# An antibody Fv against YtxJ, change by change

A loop glutamine, touched by several heavy-chain residues at once, marked the antibody's site on the bacillithiol system redox-active protein YtxJ from Flavobacteriaceae. All structures and binding outcomes described here were predicted by computation, and none was measured.

Target sequence: MGVFGNMFKKSSGQKKEEVKQNNINWIPLKTVDQIKAVTKRSHNKPVGIFKHSTRCAISKTVIKNFDQGFPKELNEKIDIFYIDLLNYRDVSNEVGYEYQVLHQSPQFLLINKGEAVLHASHYDITQIDLEKILK

Starting design: VH: EVQLVQSGAEVKKPGASVKVSCKASGYDFTRYHMHWVRQAPGQGLEWIGYIKLLSEETTYARKFQGRVTMTADTSTSTVYMELSSLRSEDTAVYYCARIDLSYPSALAYWGQGTLVTVSS VL: DVQVTQSPSSLSASVGDRVTITCRSSQSARIFFGVDLLSWYLHKPGKAPQLLIYEASKRASGVPDRFSGSGSGTDFTLTISSLQPEDFATYYCQQYYPGTYTFGQGTKVEIK

Structure prediction before any mutation:
Amino acid sequence: MGVFGNMFKKSSGQKKEEVKQNNINWIPLKTVDQIKAVTKRSHNKPVGIFKHSTRCAISKTVIKNFDQGFPKELNEKIDIFYIDLLNYRDVSNEVGYEYQVLHQSPQFLLINKGEAVLHASHYDITQIDLEKILK
Amino acid sequence: EVQLVQSGAEVKKPGASVKVSCKASGYDFTRYHMHWVRQAPGQGLEWIGYIKLLSEETTYARKFQGRVTMTADTSTSTVYMELSSLRSEDTAVYYCARIDLSYPSALAYWGQGTLVTVSS
Amino acid sequence: DVQVTQSPSSLSASVGDRVTITCRSSQSARIFFGVDLLSWYLHKPGKAPQLLIYEASKRASGVPDRFSGSGSGTDFTLTISSLQPEDFATYYCQQYYPGTYTFGQGTKVEIK
């Protein structure tokens, strides 16, 4: 978090650094009750769920590449949640049961109308063409 | 071991309703959806829909929308499928079925089937 | 709506024969990164269906090696390499498309 959208519009002069950039408007998924809300929301707008392990080098690389490859304009077409697997394993398990997808780490699920219409794990996550899928 | 045990055979008249039960055991009942599939005489298998057991959200095949209702009783680990406005072409064996999380696009566990006969 | 057609509707075969059944879908089964969500079942009278193949080519637990699945997209094949007495049954393919499970009409394999 802590990134400027089309960043040079909001900042002056600049380009320097390591502008830290999050393309995805990540929403934390921390409770089982939120899963019910995700299912309901998915009837109006597709929802992504990213299962992320903060201790796993593969997971760190995959989430970073997934975010970097995400077109910012898609935030209007999909809401994307993340689960911190270190601290919220029970929530991750309930996602698996709600959408009938075997748990993997890292894992991305695309939910539409209450169903996982796509899921991918490990490095396959970076190969998802969400723009094509959400057209 | 996963078991799905269904209620016994039923004979109904056209226009009536039927409610078939499926009692689950050997697993955590609320962790899996329950599907229903039927087979009419001389016909193939036909998917009817499923119910999510925790939320009780349902998804029905278009053909059955408006005539089928699926419900659950968590205290008895039992799912029900009710089909209304019965016609002779609803004569079939009705199965409950469940996925395995290792292959969730496929129905791995099946009940023994319930014959429903609709005749005048 | 997804339509799934099997061929042939029936066939006669002897123990030891190689049997091939095809399944064709109006909608590609490929949803998850080259994963074809197409399954095959065996069904005998008076018994519940039994899952044989999932994801087009993977055998379910306990299914003998003589059963194999192949194909992708819209065209799929179940092969029984050497038919056994217990294999005389009706076989169904089934496609998953989100929100929908669609079965083929079945292929009856009869003893010659």
């Amino acid at each position: 978090m802590g990134v400027f959208g089309n960043m040079f519009k909001k900042s002056s002069g600049q380009k320097k650094e390591e502008v830290k950039q999050n393309n995805i408007n990540w929403i934390p998924l921390k409770t089982v009750d939120q899963i019910k809300a995700v299912t309901k929301r998915s009837h109006n707008k597709p929802v992504g769920i990213f299962k992320h392990s903060t201790r796993c080098a593969i997971s760190k690389t995959v989430i970073k590449n997934f975010d970097q490859g995400f077109p910012k304009e898609l935030n209007e077409k999909i809401d994307i949640f993340y689960i911190d697997l270190l601290n919220y394993r029970d929530v991750s398990n309930e996602v698996g049961y709600e959408y009938q997808v075997l748990h993997q780490s890292p894992q991305f699920l695309l939910i539409n109308k209450g169903e996982a219409v796509l899921h991918a794990s490990h490095y396959d996550i970076t190969q998802i063409d969400l723009e094509k899928i959400l057209k | 071991e996963v078991q799905l045990v269904q209620s016994g055979a039923e004979v109904k008249k056209p226009g009536a309703s039927v409610k078939v039960s499926c009692k689950a055991s050997g697993y955590d009942f609320t962790r899996y959806h329950m599907h229903w599939v039927r087979q009419a005489p001389g016909q193939g298998l036909e998917w009817i829909g499923y119910i999510k057991l925790l939320s009780e959200e349902t998804t029905y095949a278009r053909k059955f929308q408006g005539r089928v209702t699926m419900t659950a009783d968590t205290s008895t680990s039992t799912v029900y499928m009710e089909l209304s406005s019965l016609r002779s072409e609803d004569t079939a064996v009705y199965y409950c079925a469940r996925i395995d999380l290792s292959y969730p696009s496929a129905l791995a566990y099946w009940g023994q089937g319930t014959l429903v006969t609709v005749s005048s | 709506d997804v339509q799934v057609t099997q061929s042939p509707s029936s066939l006669s075969a002897s123990v030891g024969d190689r049997v091939t059944i095809t399944c064709r879908s109006s909608q590609s089964a490929r949803i998850f990164f080259g994963v074809d969500l197409l399954s095959w079942y065996l069904h005998k009278p008076g018994k519940a269906p039994q899952l044989l193949i999932y994801e087009a080519s993977k055998r379910a637990s306990g299914v003998p090696d003589r059963f194999s699945g192949s194909g992708s997209g819209t065209d799929f094949t179940l092969t029984i390499s050497s038919l056994q007495p217990e294999d005389f049954a009706t076989y169904y393919c089934q496609q998953y498309y989100p929100g929908t499970y669609t079965f083929g009409q079945g292929t009856k394999v009869e003893i010659k």

Numbering is sequential along each chain, and residues not marked heavy or light belong to the target. At the outset, heavy Arg31, His33, Ile99 and Leu101 surrounded that glutamine, Gln100, while the light chain lay against the strand from Val117 to Ala120.

## 1. Heavy 55 and 101, light 33

Given heavy serine 55 to asparagine, heavy leucine 101 to glutamine and light phenylalanine 33 to leucine, predicted binding dropped sharply. Heavy Leu101 had rested against Tyr97, Gln100 and Leu102, and light Phe33 against Ala120 and Asp124, while heavy Ser55 only grazed Glu98. The variant could not be placed reliably, so lost hydrophobic packing was only a plausible cause. The starting sequence remained the working design.

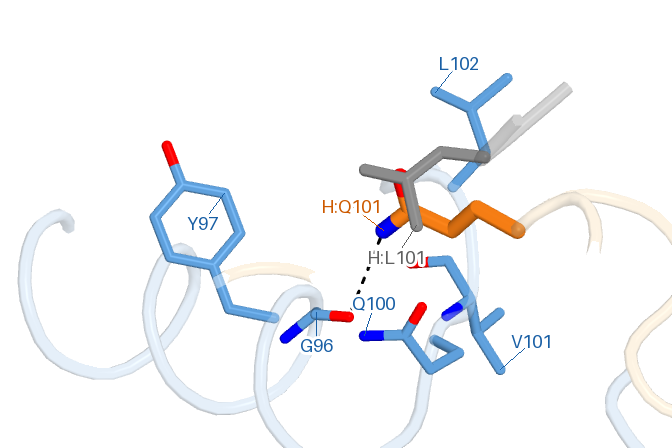
Heavy leucine 101 (gray) to glutamine (orange), with target residues including Tyr97, Gln100 and Leu102 in blue. Here and below, any dashes link polar atoms that lie close in one sampled model; a bond that most other predictions lack is treated as absent in the text.

## 2. Heavy 31 and 54, light 99

All told, the variant with heavy arginine 31 to glycine, heavy leucine 54 to isoleucine and light glycine 99 to arginine was predicted to bind more weakly, and was dropped. Heavy Gly31 kept a backbone hydrogen bond to Gln100 but lost the arginine's hydrogen bond and packing with Tyr97. Heavy Ile54, like the leucine, only brushed the target. New contacts from light Arg99 to Lys113 and Glu115 apparently did not compensate.

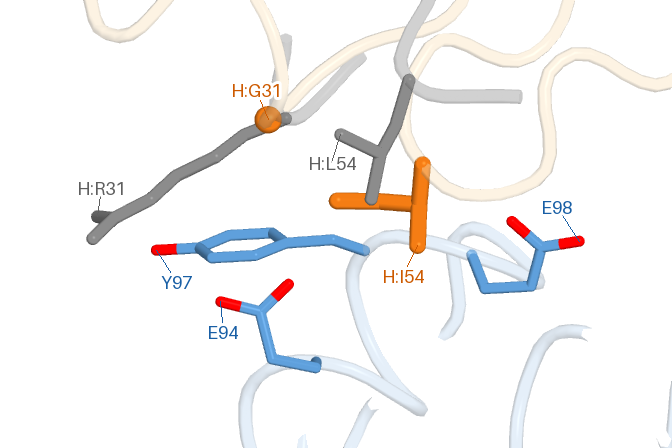
Heavy leucine 54 to isoleucine and heavy arginine 31 to glycine, with target Glu94, Tyr97 and Glu98.

## 3. Heavy 101

When heavy leucine 101 to arginine was made alone, the working design remained the better predicted binder. No reliable bound arrangement emerged. A long, charged side chain probably fitted poorly where leucine had lain against Tyr97, Gln100 and Leu102.

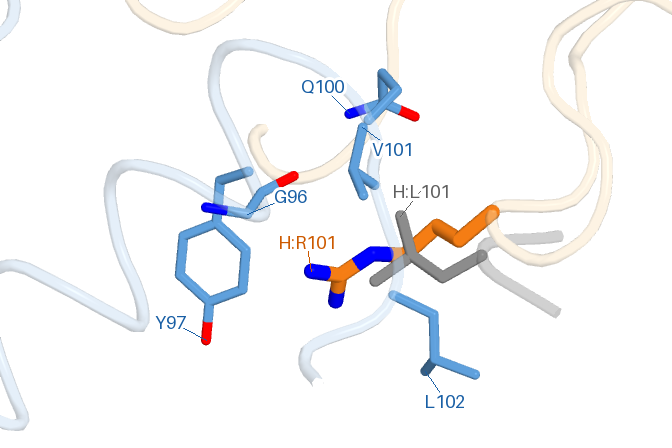
Heavy leucine 101 to arginine, with target Tyr97, Gln100 and Leu102.

## 4. Heavy 55

With heavy serine 55 to tyrosine, computed binding stayed about level. Where serine had skimmed Glu98, tyrosine leaned on Lys36 and Glu98 and hydrogen-bonded to Thr39 and Glu98. These additions brought no clear benefit, for reasons the contacts did not reveal, and serine was retained.

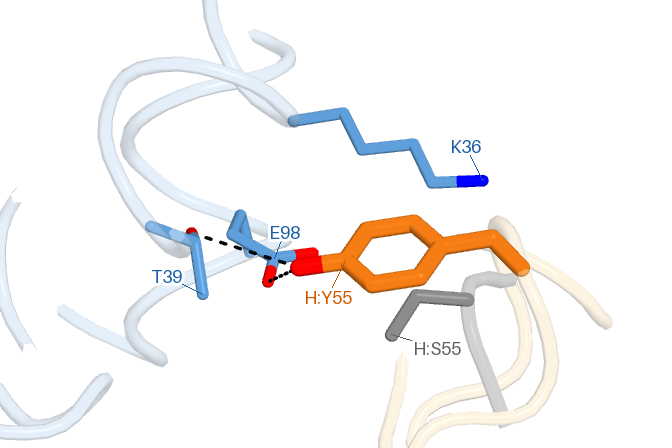
Heavy serine 55 to tyrosine, with target Lys36, Thr39 and Glu98.

## 5. Heavy 33, light 32

The variant combining heavy histidine 33 to asparagine with light phenylalanine 32 to tyrosine was predicted to bind far more strongly, and became the working design. Histidine had hydrogen-bonded to the Glu98 backbone, whereas asparagine bonded to Gln100 and still packed against it. Amides both donate and accept hydrogen bonds, which may have suited this pairing.

Light Tyr32 kept contact with Leu118 but gave up Val117 and His119. Heavy Lys52 traded its Glu98 salt bridge for a bond to that residue's backbone, and heavy Leu54 reached Lys36. Neither change could be credited alone.

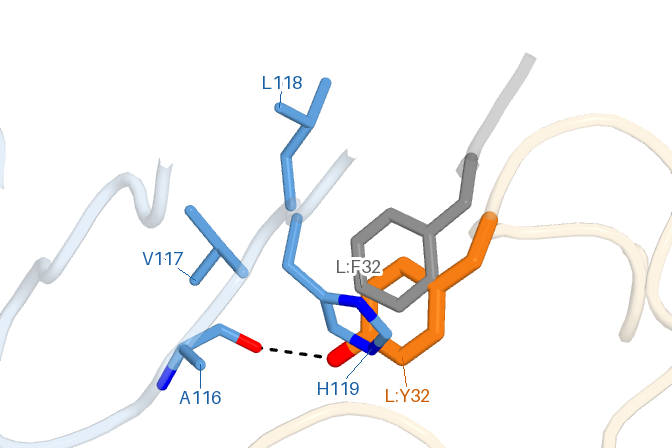
Light phenylalanine 32 to tyrosine, with target Val117, Leu118 and His119.

## 6. Heavy 53

Heavy leucine 53 to proline left the working design much the better predicted binder. Neither residue touched the target steadily, but heavy Leu54 lost Val32, and heavy Ser55 lost Thr39 and Glu98. Proline restricts the backbone and probably reshaped the loop, outweighing new Glu115 contacts from heavy Tyr50 and light Tyr96.

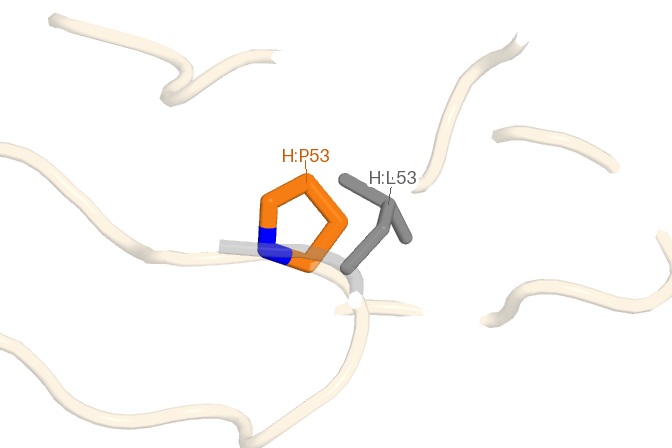
Heavy leucine 53 to proline, with no target residue near enough to draw.

## 7. Heavy 33, light 101

Given heavy asparagine 33 to histidine and light tyrosine 101 to serine, modelled binding fell, and neither change was kept. Histidine returned to the Glu98 backbone, giving up the Gln100 hydrogen bond, and serine lost the tyrosine's faint touch on Gln100. Heavy Leu101 also left Leu102, and heavy Pro104 left Gln100. This was consistent with a preference for heavy Asn33, though the light change may have contributed.

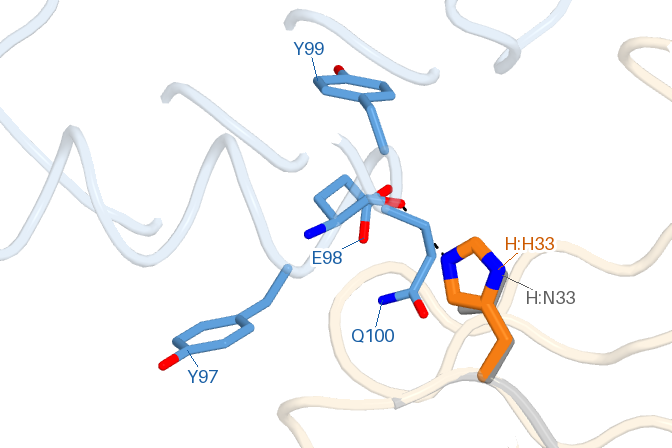
Heavy asparagine 33 to histidine, with target Tyr97, Glu98, Tyr99 and Gln100.

## 8. Heavy 32, 54 and 104

Overall, the variant with heavy tyrosine 32 to phenylalanine, heavy leucine 54 to phenylalanine and heavy proline 104 to arginine was predicted to bind more strongly, and was carried forward. Heavy Phe32 settled against Tyr97, where tyrosine had made no stable contact. Heavy Phe54 covered Val32 and Lys36, as leucine had. Heavy Arg104 gave up the proline's Gln100 contact and only grazed His119. Aromatic packing may have helped, but the changes were not separated.

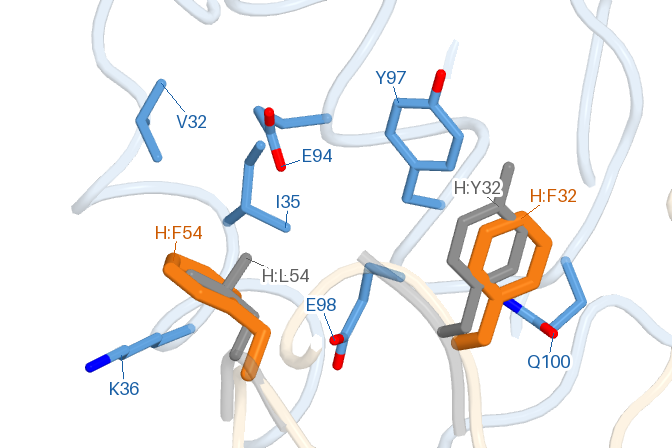
Heavy leucine 54 and heavy tyrosine 32, each to phenylalanine, with target Val32, Lys36 and Tyr97.

## 9. Heavy 50 and 99

After heavy tyrosine 50 to phenylalanine and heavy isoleucine 99 to glutamine, the working design was still the better predicted binder. Heavy Phe50 stayed against Glu115 but lacked the hydroxyl that had bonded to it, a likely cost beside a carboxylate. Heavy Gln99 met Gln100 as isoleucine had. Light Tyr96 and Gly99 gained Glu115 contacts, while heavy Glu57 lost its hydrogen bond to His43.

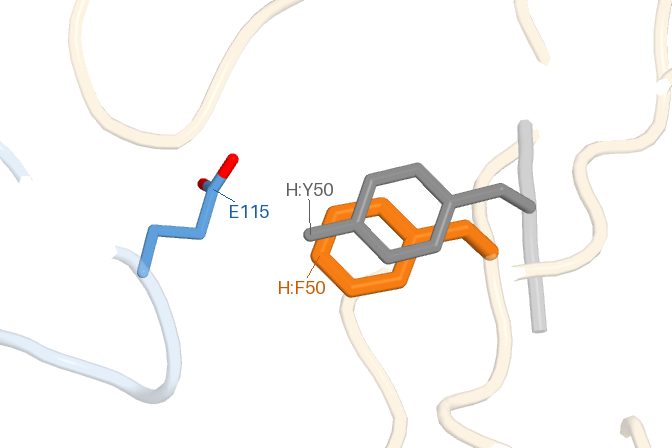
Heavy tyrosine 50 to phenylalanine, with target Glu115.

## 10. Heavy 101, light 32

With heavy leucine 101 to isoleucine and light tyrosine 32 to alanine, predicted binding fell steeply, and both were discarded. Isoleucine kept the leucine's partners and added Val101, but alanine scarcely reached Leu118. Heavy Arg31 exchanged a Glu94 salt bridge for a hydrogen bond to Tyr97, and heavy Phe32 lost Tyr97. Either the missing light-chain ring or the differently branched isoleucine could have been responsible.

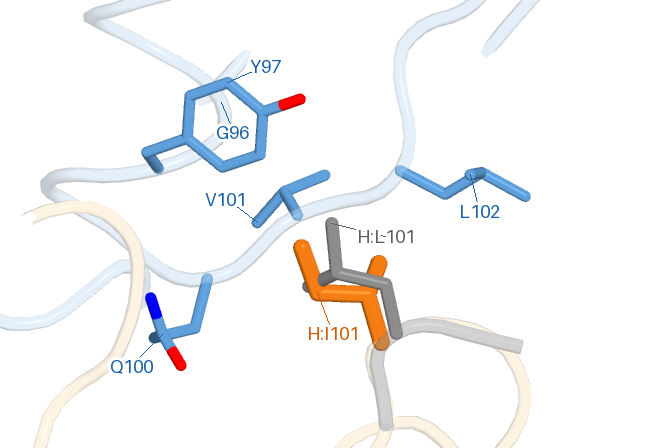
Heavy leucine 101 to isoleucine, with target Tyr97, Gln100, Val101 and Leu102.

## 11. Heavy 31 and 55

All told, the variant with heavy arginine 31 to aspartate and heavy serine 55 to threonine was computed to bind far more weakly, and was set aside. Aspartate kept the Tyr97 and Gln100 contacts but put negative charge beside Glu94, probably turning attraction into repulsion. Threonine preserved the Glu98 hydrogen bond while shifting its packing from Thr39 to Lys36 and Glu98.

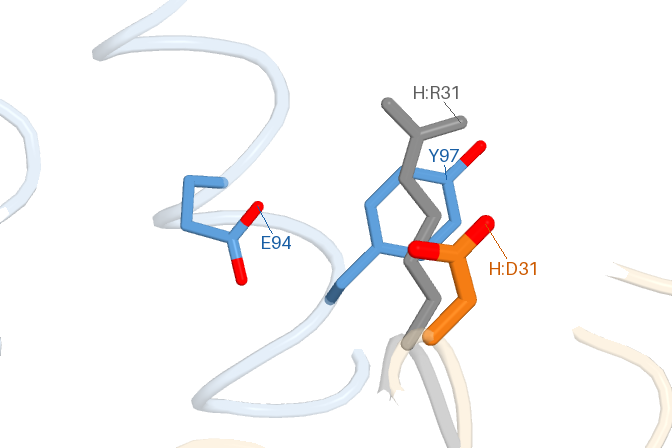
Heavy arginine 31 to aspartate, with target Glu94 and Tyr97.

## 12. Heavy 31, light 98

Heavy arginine 31 to tyrosine and light proline 98 to tyrosine left the working design far ahead in predicted binding. The tyrosines kept their predecessors' packing on Tyr97 and Val117, respectively. However, the Glu94 salt bridge disappeared, as did the contact of heavy Phe32 with Tyr97. Even a neutral replacement for the arginine thus seemed costly, although added bulk at light 98 may also have mattered.

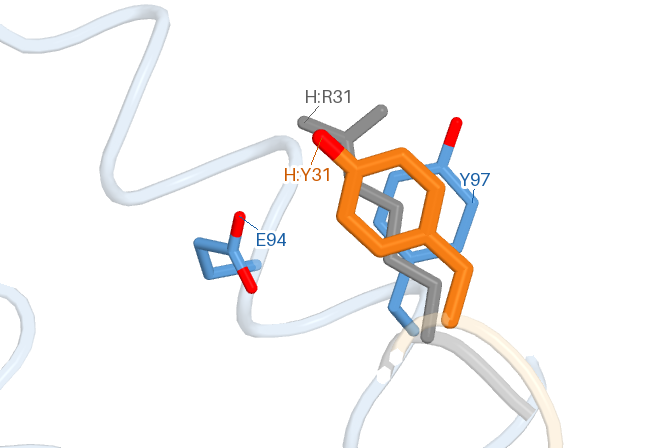
Heavy arginine 31 to tyrosine, with target Glu94 and Tyr97.

## 13. Heavy 32, 54 and 99

Given heavy phenylalanine 32 to tyrosine, heavy phenylalanine 54 to leucine and heavy isoleucine 99 to glutamate, modelled binding dropped greatly, and the working design stood. All three positions kept their partners, so the contacts explained little. Enclosing a charge beside Gln100, where heavy Asn33 lost its packing, may have been unfavorable, but the two reversions confounded this reading.

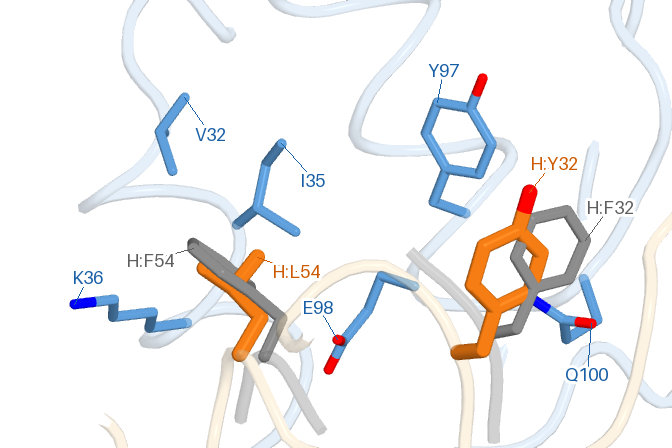
Heavy phenylalanine 54 to leucine and heavy phenylalanine 32 to tyrosine, with target Val32, Lys36 and Tyr97.

## 14. Heavy 57

The heavy glutamate 57 to phenylalanine variant was predicted to bind more strongly, and became the working design. The ring gave up a hydrogen bond to His43 but stayed against Thr39 and His43 and reached Lys40. The light Gly99 backbone also gained a bond to Glu115. This isolated change suggested that broad packing on the helix was worth more than the polar contact.

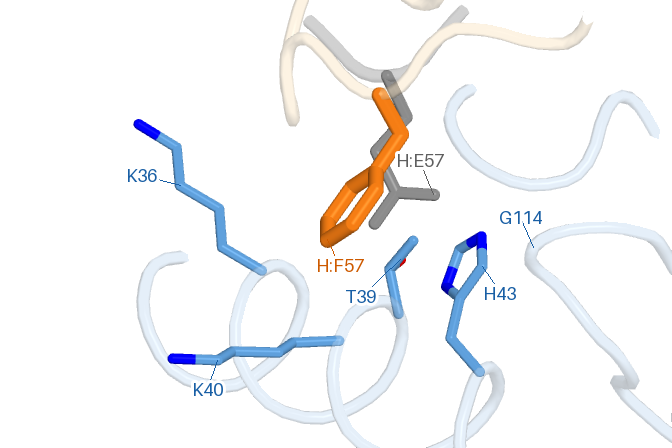
Heavy glutamate 57 to phenylalanine, with target Thr39, Lys40 and His43.

## 15. Heavy 50 and 57

When heavy tyrosine 50 to glutamate and heavy phenylalanine 57 to leucine were introduced, the working design remained the better predicted binder. Heavy Glu50 replaced a hydrogen bond and packing at Glu115 with probable repulsion, and heavy Leu57 reached only Thr39. Hydrogen bonds from heavy Arg31 to Gln100, heavy Arg104 to His119 and light Gly99 to Glu115 were also lost.

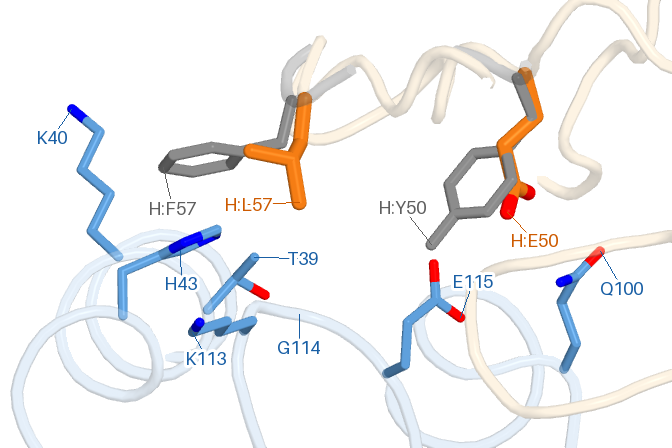
Heavy phenylalanine 57 to leucine and heavy tyrosine 50 to glutamate, with target Thr39, Lys40, His43 and Glu115.

## The final design and the target's preferences

Variant 14 was the best overall, with a confidently modelled interface and far stronger predicted binding than the start. It carried heavy Phe32, Asn33, Phe54, Phe57 and Arg104, and light Tyr32.

Final design: VH: EVQLVQSGAEVKKPGASVKVSCKASGYDFTRFNMHWVRQAPGQGLEWIGYIKLFSEFTTYARKFQGRVTMTADTSTSTVYMELSSLRSEDTAVYYCARIDLSYRSALAYWGQGTLVTVSS VL: DVQVTQSPSSLSASVGDRVTITCRSSQSARIYFGVDLLSWYLHKPGKAPQLLIYEASKRASGVPDRFSGSGSGTDFTLTISSLQPEDFATYYCQQYYPGTYTFGQGTKVEIK

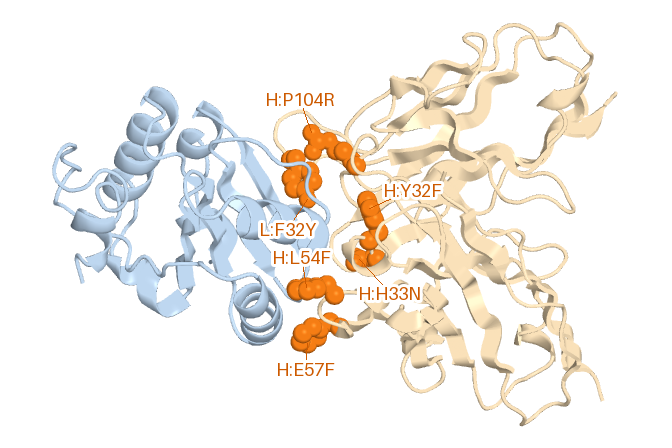
The final complex, with the target pale blue, the binder pale orange and side chains that differ from the start as orange spheres.

The predictions favor surrounding Gln100 and Tyr97 with a small amide at heavy 33 and nonpolar side chains at heavy 32, 99 and 101. They favor arginine at heavy 31, within reach of Glu94 and Tyr97, and a tyrosine hydroxyl at heavy 50 for Glu115. Aromatic rings appear to suit heavy 54 and 57, along the helix from Val32 to His43, and light 32 and 33, over Leu118, Ala120 and Ile128.

They disfavor acidic residues facing Glu94 or Glu115, charge at heavy 99 or 101, smaller side chains at light 32 or 33, and proline at heavy 53. The preferences for phenylalanine at heavy 57, against arginine at heavy 101 and against proline at heavy 53 rest on single changes. The others were inferred from combined changes and are less certain.